Interviewer: The target is a Roadblock/LAMTOR2 domain-containing protein from Sphaerotilaceae, possibly just one domain of it.

Its sequence is: MRASKDELSQAVDTLAQRPGIRGCALVEAGSGMVWTAHGELAAQASLWEAASDHWRLHRRHAAHFGCLGDFIAVALYHADGLIAVFRCAADPELLFIAVGQHRAVDWPTLQRMGMRIGELVAGRG

The starting binder is: SLEELIAALREFIEERISAFRFIRRYLESSDGGISKEEAKDLLERFREYMKRRMKRVERVIEEVLRQ

Predicted starting complex, target first:
Amino acid sequence: MRASKDELSQAVDTLAQRPGIRGCALVEAGSGMVWTAHGELAAQASLWEAASDHWRLHRRHAAHFGCLGDFIAVALYHADGLIAVFRCAADPELLFIAVGQHRAVDWPTLQRMGMRIGELVAGRG
Amino acid sequence: SLEELIAALREFIEERISAFRFIRRYLESSDGGISKEEAKDLLERFREYMKRRMKRVERVIEEVLRQ
Repeated sequence: MRASKDELSQAVDTLAQRPGIRGCALVEAGSGMVWTAHGELAAQASLWEAASDHWRLHRRHAAHFGCLGDFIAVALYHADGLIAVFRCAADPELLFIAVGQHRAVDWPTLQRMGMRIGELVAGRG
Repeated sequence: SLEELIAALREFIEERISAFRFIRRYLESSDGGISKEEAKDLLERFREYMKRRMKRVERVIEEVLRQ
């Protein structure tokens, strides 16, 4: 069963309310177009698009890093926060992007929950 | 440089195609499940996305023309 946009929006909103999170978004990977975004930073479309640009850039060059195995995620460490980007669905190809305080956020748990949202979109891998 | 311009234009084209495919797929797969309001919102967000990404290409063009 494929989740509606409203269901996806609610799921992302729930994640955006977690401690230390300033915002979360689902973004179409090939374009950077924001599908849904929630939290303090939700309306900053340029932020989500720019974060996805880093994912696309690294993917174009991923063959240079083949000794490290598969490309999983981008993490952009800043003085006052961390931006995490990872592919959460393959078809359609979607990125889950989160911005939050490095030490306040449980990043492994957030990544697992983001992957579950991607599974709702794709229905299958 | 010209190489930078060509790369920027290719990226721009690829992004437009990807966004269009995604929107088309969503609209086609939402038989009876998408409201008129949701469709309008999607199209407006697509329009604003296009404007922002076009401004990026315009800046690259200007930089090349100044060289």

What is the site like?

Designer: The binder's two helices lie across the target's Gly30 to Trp35 stretch, where Met33 and Trp35 offer nonpolar surface. Nearby are the target's Glu28, Pro92, Leu94 and N-terminus, a loop carrying Asp91, and a helix bearing Glu49, Asp53 and Arg56. All structures and binding effects here are computed, not measured in a laboratory. Each trial edits the binder and is compared with the baseline, the best design so far.

Interviewer: Do S18F, A19L, R25Q and S29D together help or hurt?

Designer: They hurt predicted binding, and no reliable pose emerges. In the baseline's first helix, Ser18 hydrogen-bonds to target Glu28 and Arg25 pairs with target Asp91, while Ala19 and Ser29 only graze the target. Added bulk or lost polar contacts could be responsible, but the edits can't be separated.

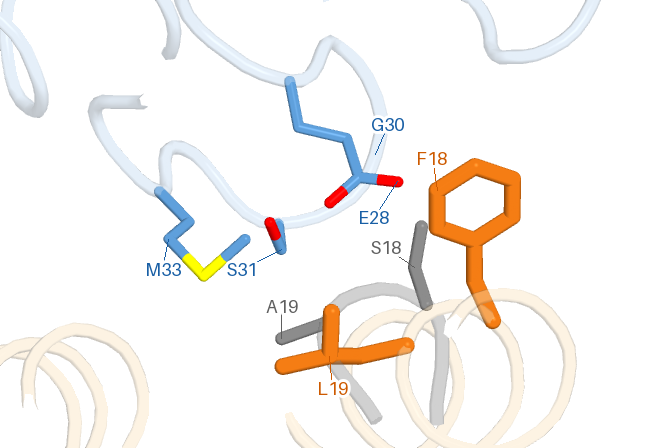
S18F and A19L near target Glu28, Gly30, Ser31 and Met33, with old side chains gray, new ones orange and target residues blue. Only one of the repeated predictions is pictured each time, with dashes for its possible hydrogen bonds; the discussion ignores those that don't recur across predictions.

Interviewer: Should I expect E15H with Y49L to boost binding?

Designer: No, expect a decline, again with an uncertain pose. Binder Glu15 forms a salt bridge with target Arg56, and Tyr49, on the second helix, covers target Ser31, Gly32, Met33 and Glu49. Leucine may cover that surface poorly, though either edit could be at fault.

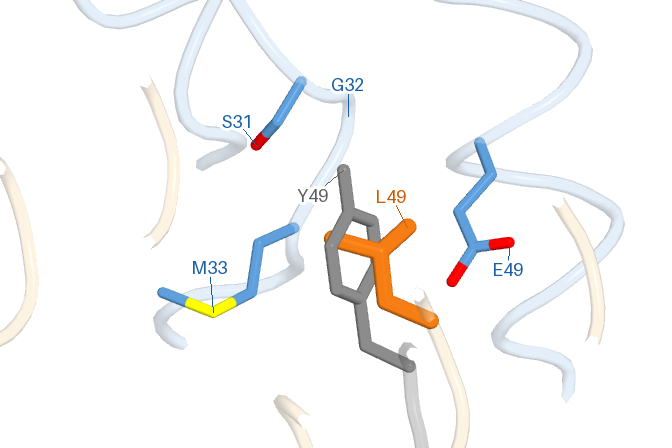
Y49L beside target Ser31, Gly32, Met33 and Glu49.

Interviewer: Can I order R25F without losing binding?

Designer: Yes, predicted binding holds steady. The binder gives up its salt bridge to target Asp91, but the new ring rests against target Arg2, Trp35 and Pro92, which may compensate. The starting design remains the baseline.

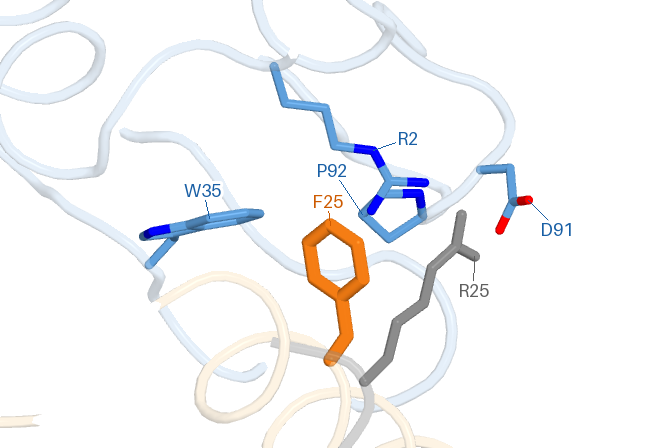
R25F with target Arg2, Trp35, Asp91 and Pro92.

Interviewer: Does S29E help or hurt?

Designer: It helps in the prediction, and joins the baseline. Binder Ser29 only brushes target Arg2, whereas glutamate hydrogen-bonds to the backbone of target Met1, so its longer reach may be useful. Contact with target Met33 also passes from binder Phe46 to Phe22.

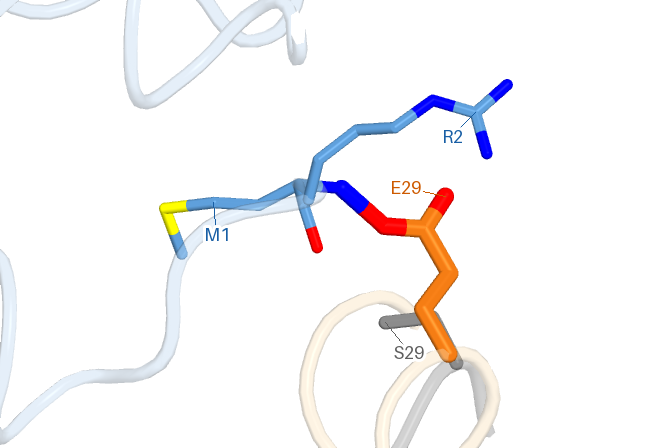
S29E beside target Met1 and Arg2.

Interviewer: Would you expect a boost from Y49F?

Designer: No, expect no real change, so the baseline keeps tyrosine. Phenylalanine loses the hydrogen bond to the target's Ser31 backbone but covers the same residues. The ring appears to matter more than the hydroxyl.

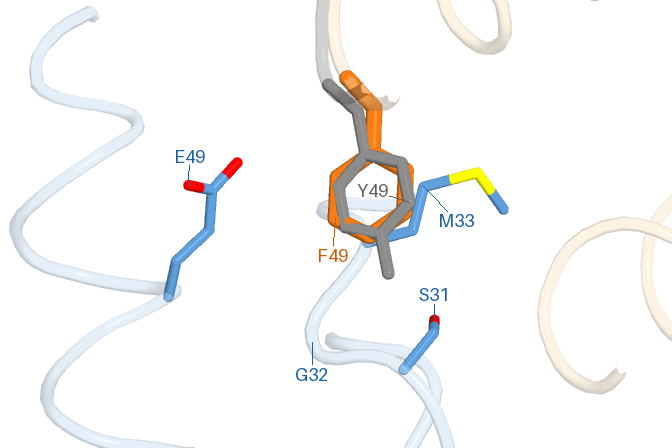
Y49F against target Ser31, Gly32, Met33 and Glu49.

Interviewer: Is E11I safe to order?

Designer: No, binding likely drops. In this baseline, binder Glu11 forms a salt bridge with target Arg60. Isoleucine still touches that arginine but cannot balance its charge, and binder Leu42 loses contact with target Trp35. Position 11 may prefer a polar side chain.

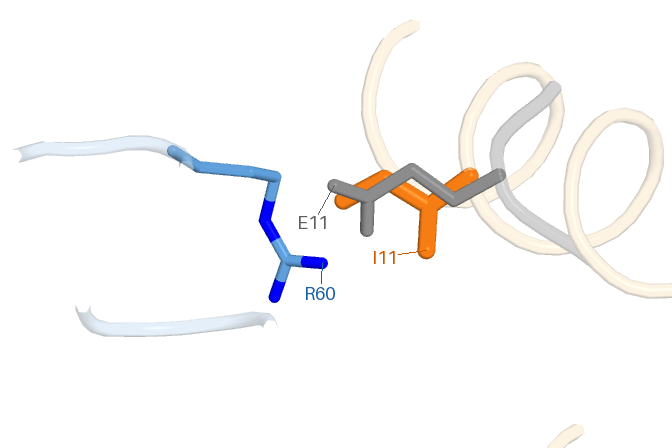
E11I next to target Arg60.

Interviewer: What do F22A, R25E, E29R and R56L do to binding?

Designer: They hurt badly in the prediction, leaving no dependable pose. Alanine removes the binder's Phe22 ring from a patch including target Met33, Trp35, Pro92 and Leu94. Binder Glu25 would face like-charged target Asp91, the Glu29 that bonds to target Met1 is replaced, and binder Arg56 no longer pairs with target Asp53. Any of these could contribute.

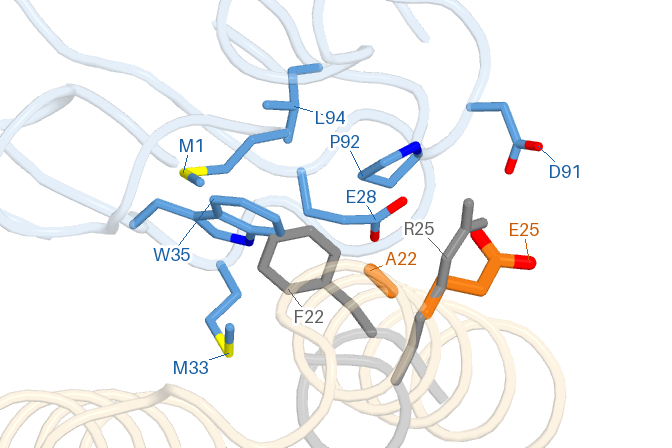
F22A and R25E among target Met1, Glu28, Met33, Trp35, Asp91, Pro92 and Leu94.

Interviewer: Should I expect R16W with Y49F to boost binding?

Designer: Yes, a large boost is predicted, and both enter the baseline. Y49F alone changes little, which points to R16W or the combination. Yet binder Arg16 only skims target Ser31, and Trp16 makes no lasting contact with the target. Binder Phe49 keeps its footprint and Leu42 gains target Lys5, but the contacts don't explain so large a gain.

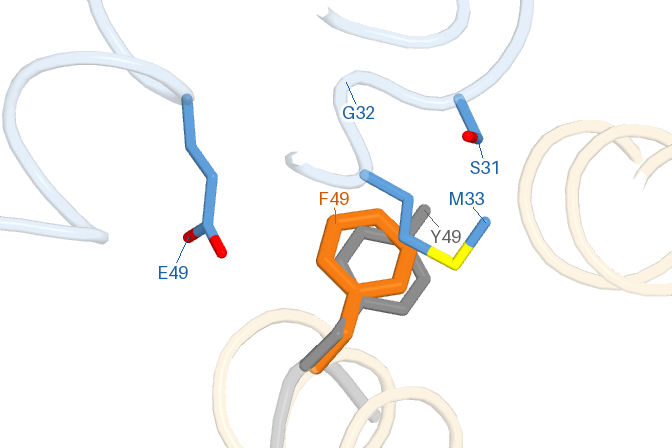
Y49F over target Ser31, Gly32, Met33 and Glu49.

Interviewer: Can I order S30H without worrying?

Designer: Yes, binding should improve, and the edit is carried forward. Binder Ser30 has no persistent partner, while histidine hydrogen-bonds to the backbone of target Met1 and leans against target Ser4. The larger polar side chain seems to extend the first helix's hold on the target's N-terminus.

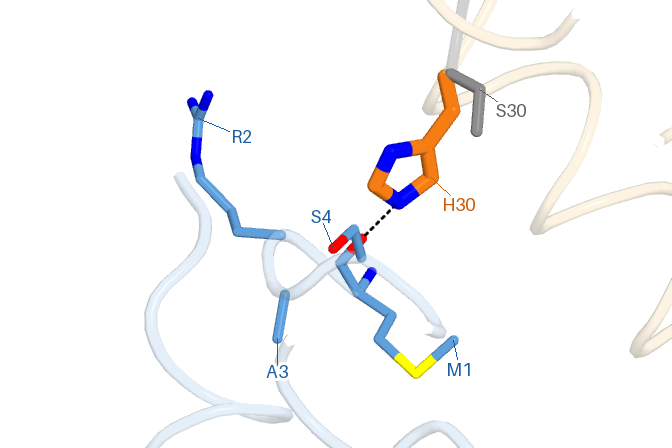
S30H alongside target Met1, Arg2, Ala3 and Ser4.

Interviewer: Does R25I help or hurt?

Designer: It hurts predicted binding severely, and the binder can't be placed with confidence. The salt bridge to target Asp91 goes, but phenylalanine tolerates that loss on an earlier baseline. Perhaps isoleucine, shorter and branched near the backbone, offers neither arginine's charge nor a ring's broad contact.

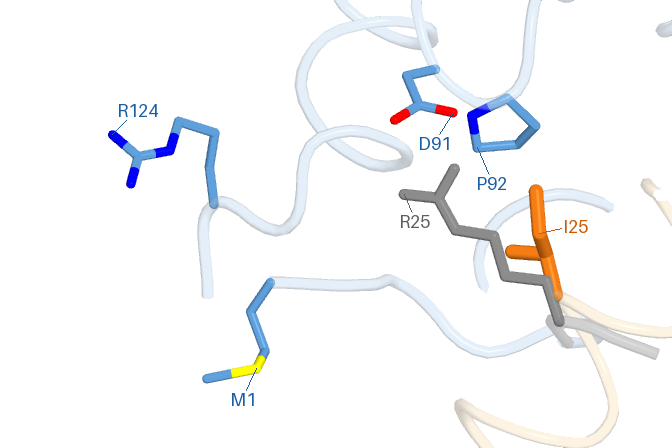
R25I near target Met1, Asp91, Pro92 and Arg124.

Interviewer: Is a boost likely from E15D, S18N, R25V and R53F?

Designer: No, expect a steep decline and no trustworthy pose. The edits alter the binder residues touching target Ser31, Glu28, Asp91 and Asp53, respectively. Valine at 25 resembles isoleucine, which makes it a suspect, but this trial doesn't isolate it.

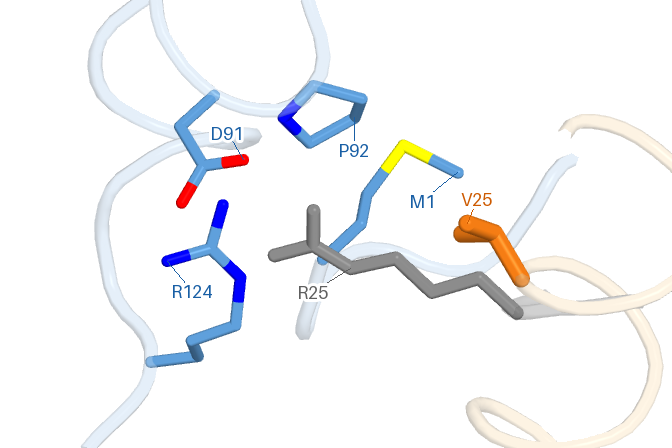
R25V laid onto the earlier design's pose, near target Met1, Asp91, Pro92 and Arg124.

Interviewer: Could I order E3Q with R45T and keep binding?

Designer: Yes, it should hold steady, so the baseline stands. Binder position 3 stays off the interface. Thr45 removes a positive charge near target Lys5 and touches target Met33, while binder His30 loses target Ser4. These shifts may cancel.

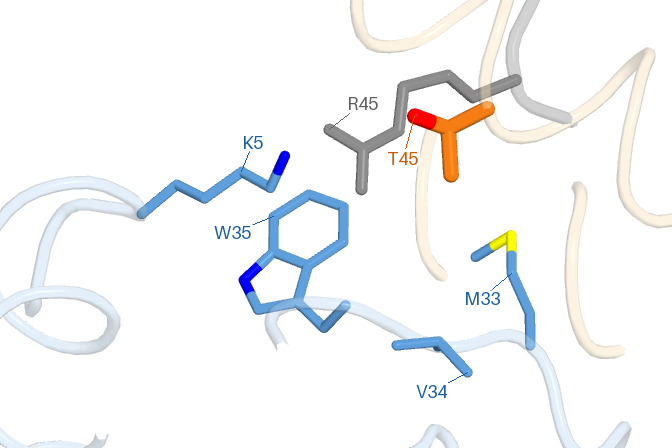
R45T with target Lys5, Met33, Val34 and Trp35.

Interviewer: Which way does R53E move binding?

Designer: Sharply down, by prediction. Binder Arg53 forms a salt bridge with target Asp53. Glutamate loses it and sits near the equally negative target Glu49, while binder Phe49 slips off target Gly32 and Glu49. Repulsion from this acidic helix is the likely reason, despite new contacts with target Lys5 and Met33.

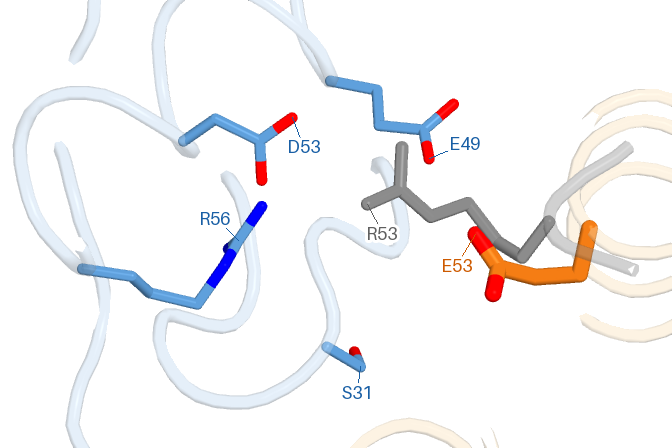
R53E facing target Ser31, Glu49, Asp53 and Arg56.

Interviewer: Should I expect A19Y with R25I to boost binding?

Designer: No, expect a large drop, with the pose unresolved. Binder Ala19 sits against target Met33, where tyrosine might crowd. But R25I, which removes the pairing with target Asp91, causes a large drop alone, so we learn little about A19Y.

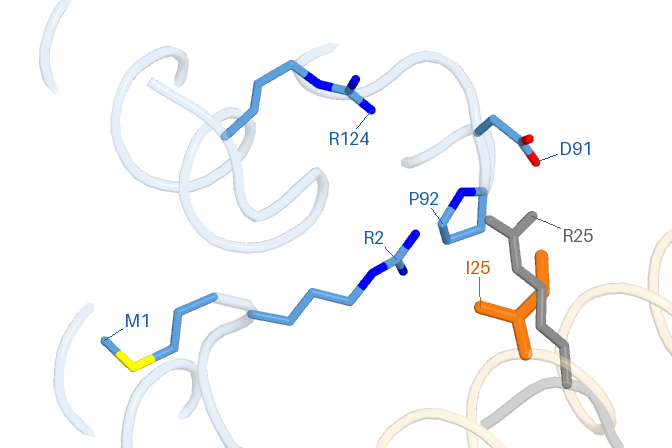
R25I amid target Met1, Arg2, Asp91, Pro92 and Arg124.

Interviewer: Can I safely order S18H, I23M, H30T and F46V?

Designer: No, binding likely falls a long way, and no convincing pose appears. The binder replaces Ser18, which bonds to target Glu28, His30, which holds the target's N-terminus, and Ile23 and Phe46, which touch target Met33 firmly and lightly, respectively. No single edit can be blamed.

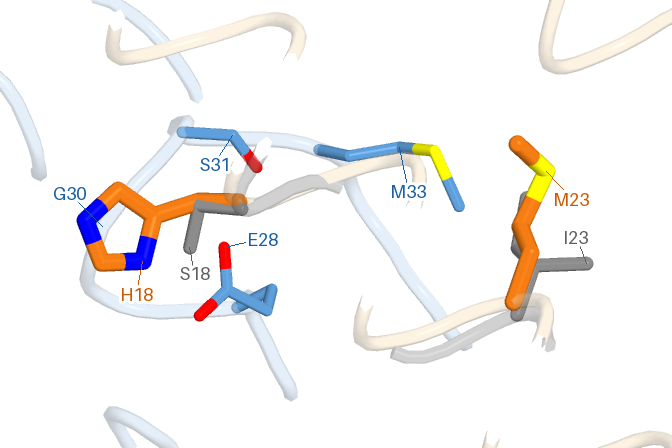
S18H and I23M near target Glu28, Gly30, Ser31 and Met33.

Interviewer: Do E15K, L42V, R45T and R56H help or hurt?

Designer: They help predicted binding, and all enter the baseline. Binder Lys15 turns a like-charge encounter with target Asp53 into a salt bridge, though it lies near target Arg56 and binder Arg53 loses its own bridge to that aspartate. Binder Val42 keeps target Trp35, Thr45 nestles against target Lys5, Met33 and Trp35, and His56 stays clear. The charge reversal is a plausible contributor, but the credit belongs to the set.

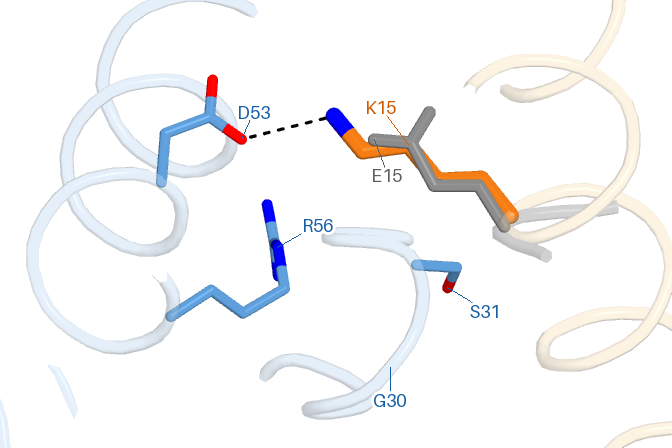
E15K with target Gly30, Ser31, Asp53 and Arg56.

Interviewer: Would E29Q, V42T, F46M and F49M give a boost?

Designer: No, expect a large decline. Binder Gln29 gains a hydrogen bond to target Met1, Thr42 still touches target Trp35, and Met46 meets target Met33. However, binder Met49 misses target Gly32, Ile23 loses target Trp35, and Asp41 loses close contact with target Lys5. Removing the aromatic rings may matter, but the contacts don't settle it.

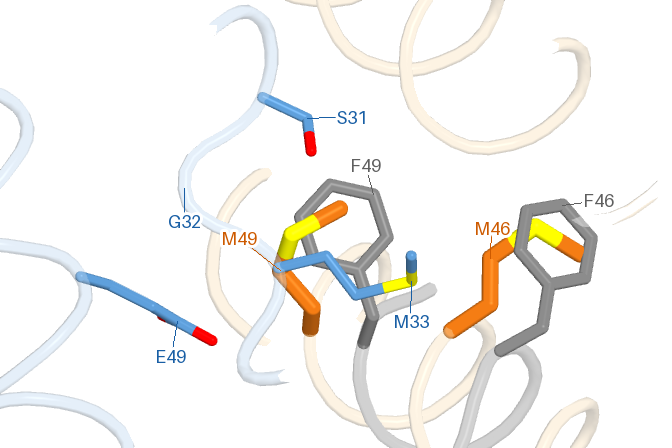
F49M and F46M beside target Ser31, Gly32, Met33 and Glu49.

Interviewer: Can I order E11D without losing binding?

Designer: Yes, predicted binding is about level, and the baseline keeps glutamate. Here binder Glu11 lies near like-charged target Asp53, while the shorter aspartate has no regular partner. Easing that repulsion apparently buys little.

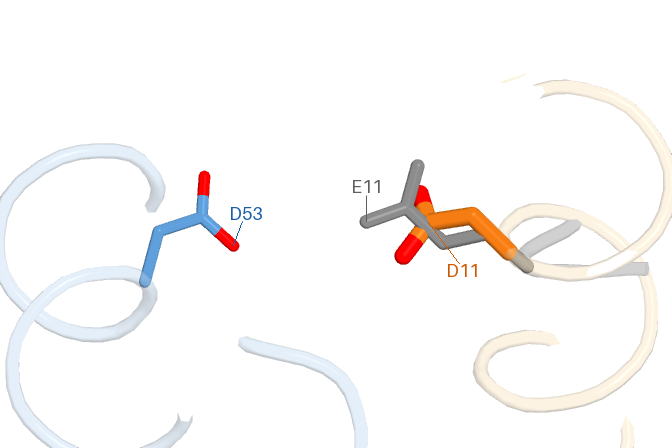
E11D near target Asp53.

Interviewer: Do S18H, I23V, R24E and M50V help or hurt?

Designer: Neither, according to the prediction, so none is kept. Binder His18 loses the hydrogen bond to target Glu28 but lies against target Gly30 and Ser31. Binder Val23 keeps target Met33 while losing Trp35, and positions 24 and 50 remain off the interface. The Glu28 bond looks dispensable in this setting.

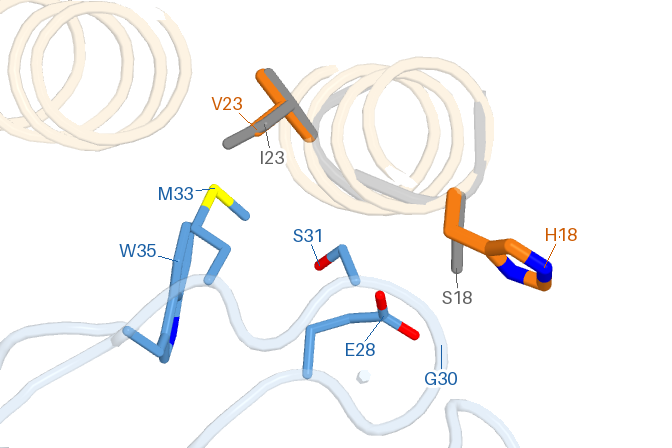
S18H and I23V with target Glu28, Gly30, Ser31, Met33 and Trp35.

Interviewer: Which design comes out best overall?

Designer: The one carrying E15K, R16W, S29E, S30H, L42V, R45T, Y49F and R56H. Its predicted binding is far better than the starting design's, and its interface is modelled with confidence.

Its sequence is: SLEELIAALREFIEKWISAFRFIRRYLEEHDGGISKEEAKDVLETFREFMKRRMKHVERVIEEVLRQ

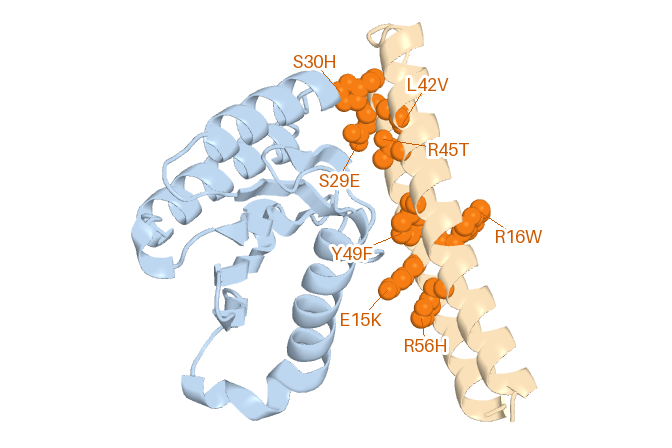
The final complex, with the target pale blue, the binder pale orange and side chains that differ from the start as orange spheres.

Interviewer: So what does this target want from a binder?

Designer: The predictions favor nonpolar cover over target Met33 and Trp35. Binder Phe22 is central, reaching target Pro92 and Leu94 too, with support from Ala19, Ile23, Tyr26, Val42 and Thr45. They also favor an aromatic ring at binder position 49, over target Ser31 to Met33, with the hydroxyl optional.

Around that core, they favor positive side chains facing target Glu49 and Asp53, as binder Lys15, Arg52 and Arg53 do, and arginine at binder position 25 for target Asp91, with phenylalanine tolerated on the starting design. Binder Glu29 and His30 each improve predicted binding, though their N-terminal contacts don't persist in the final model. Trp16 comes with a large predicted gain that remains unexplained.

The clearest things to avoid in the binder are isoleucine at 25, glutamate at 53 and, less severely, isoleucine at 11. Removing the rings at 22 or 49 also looks risky, although those edits appear only alongside others.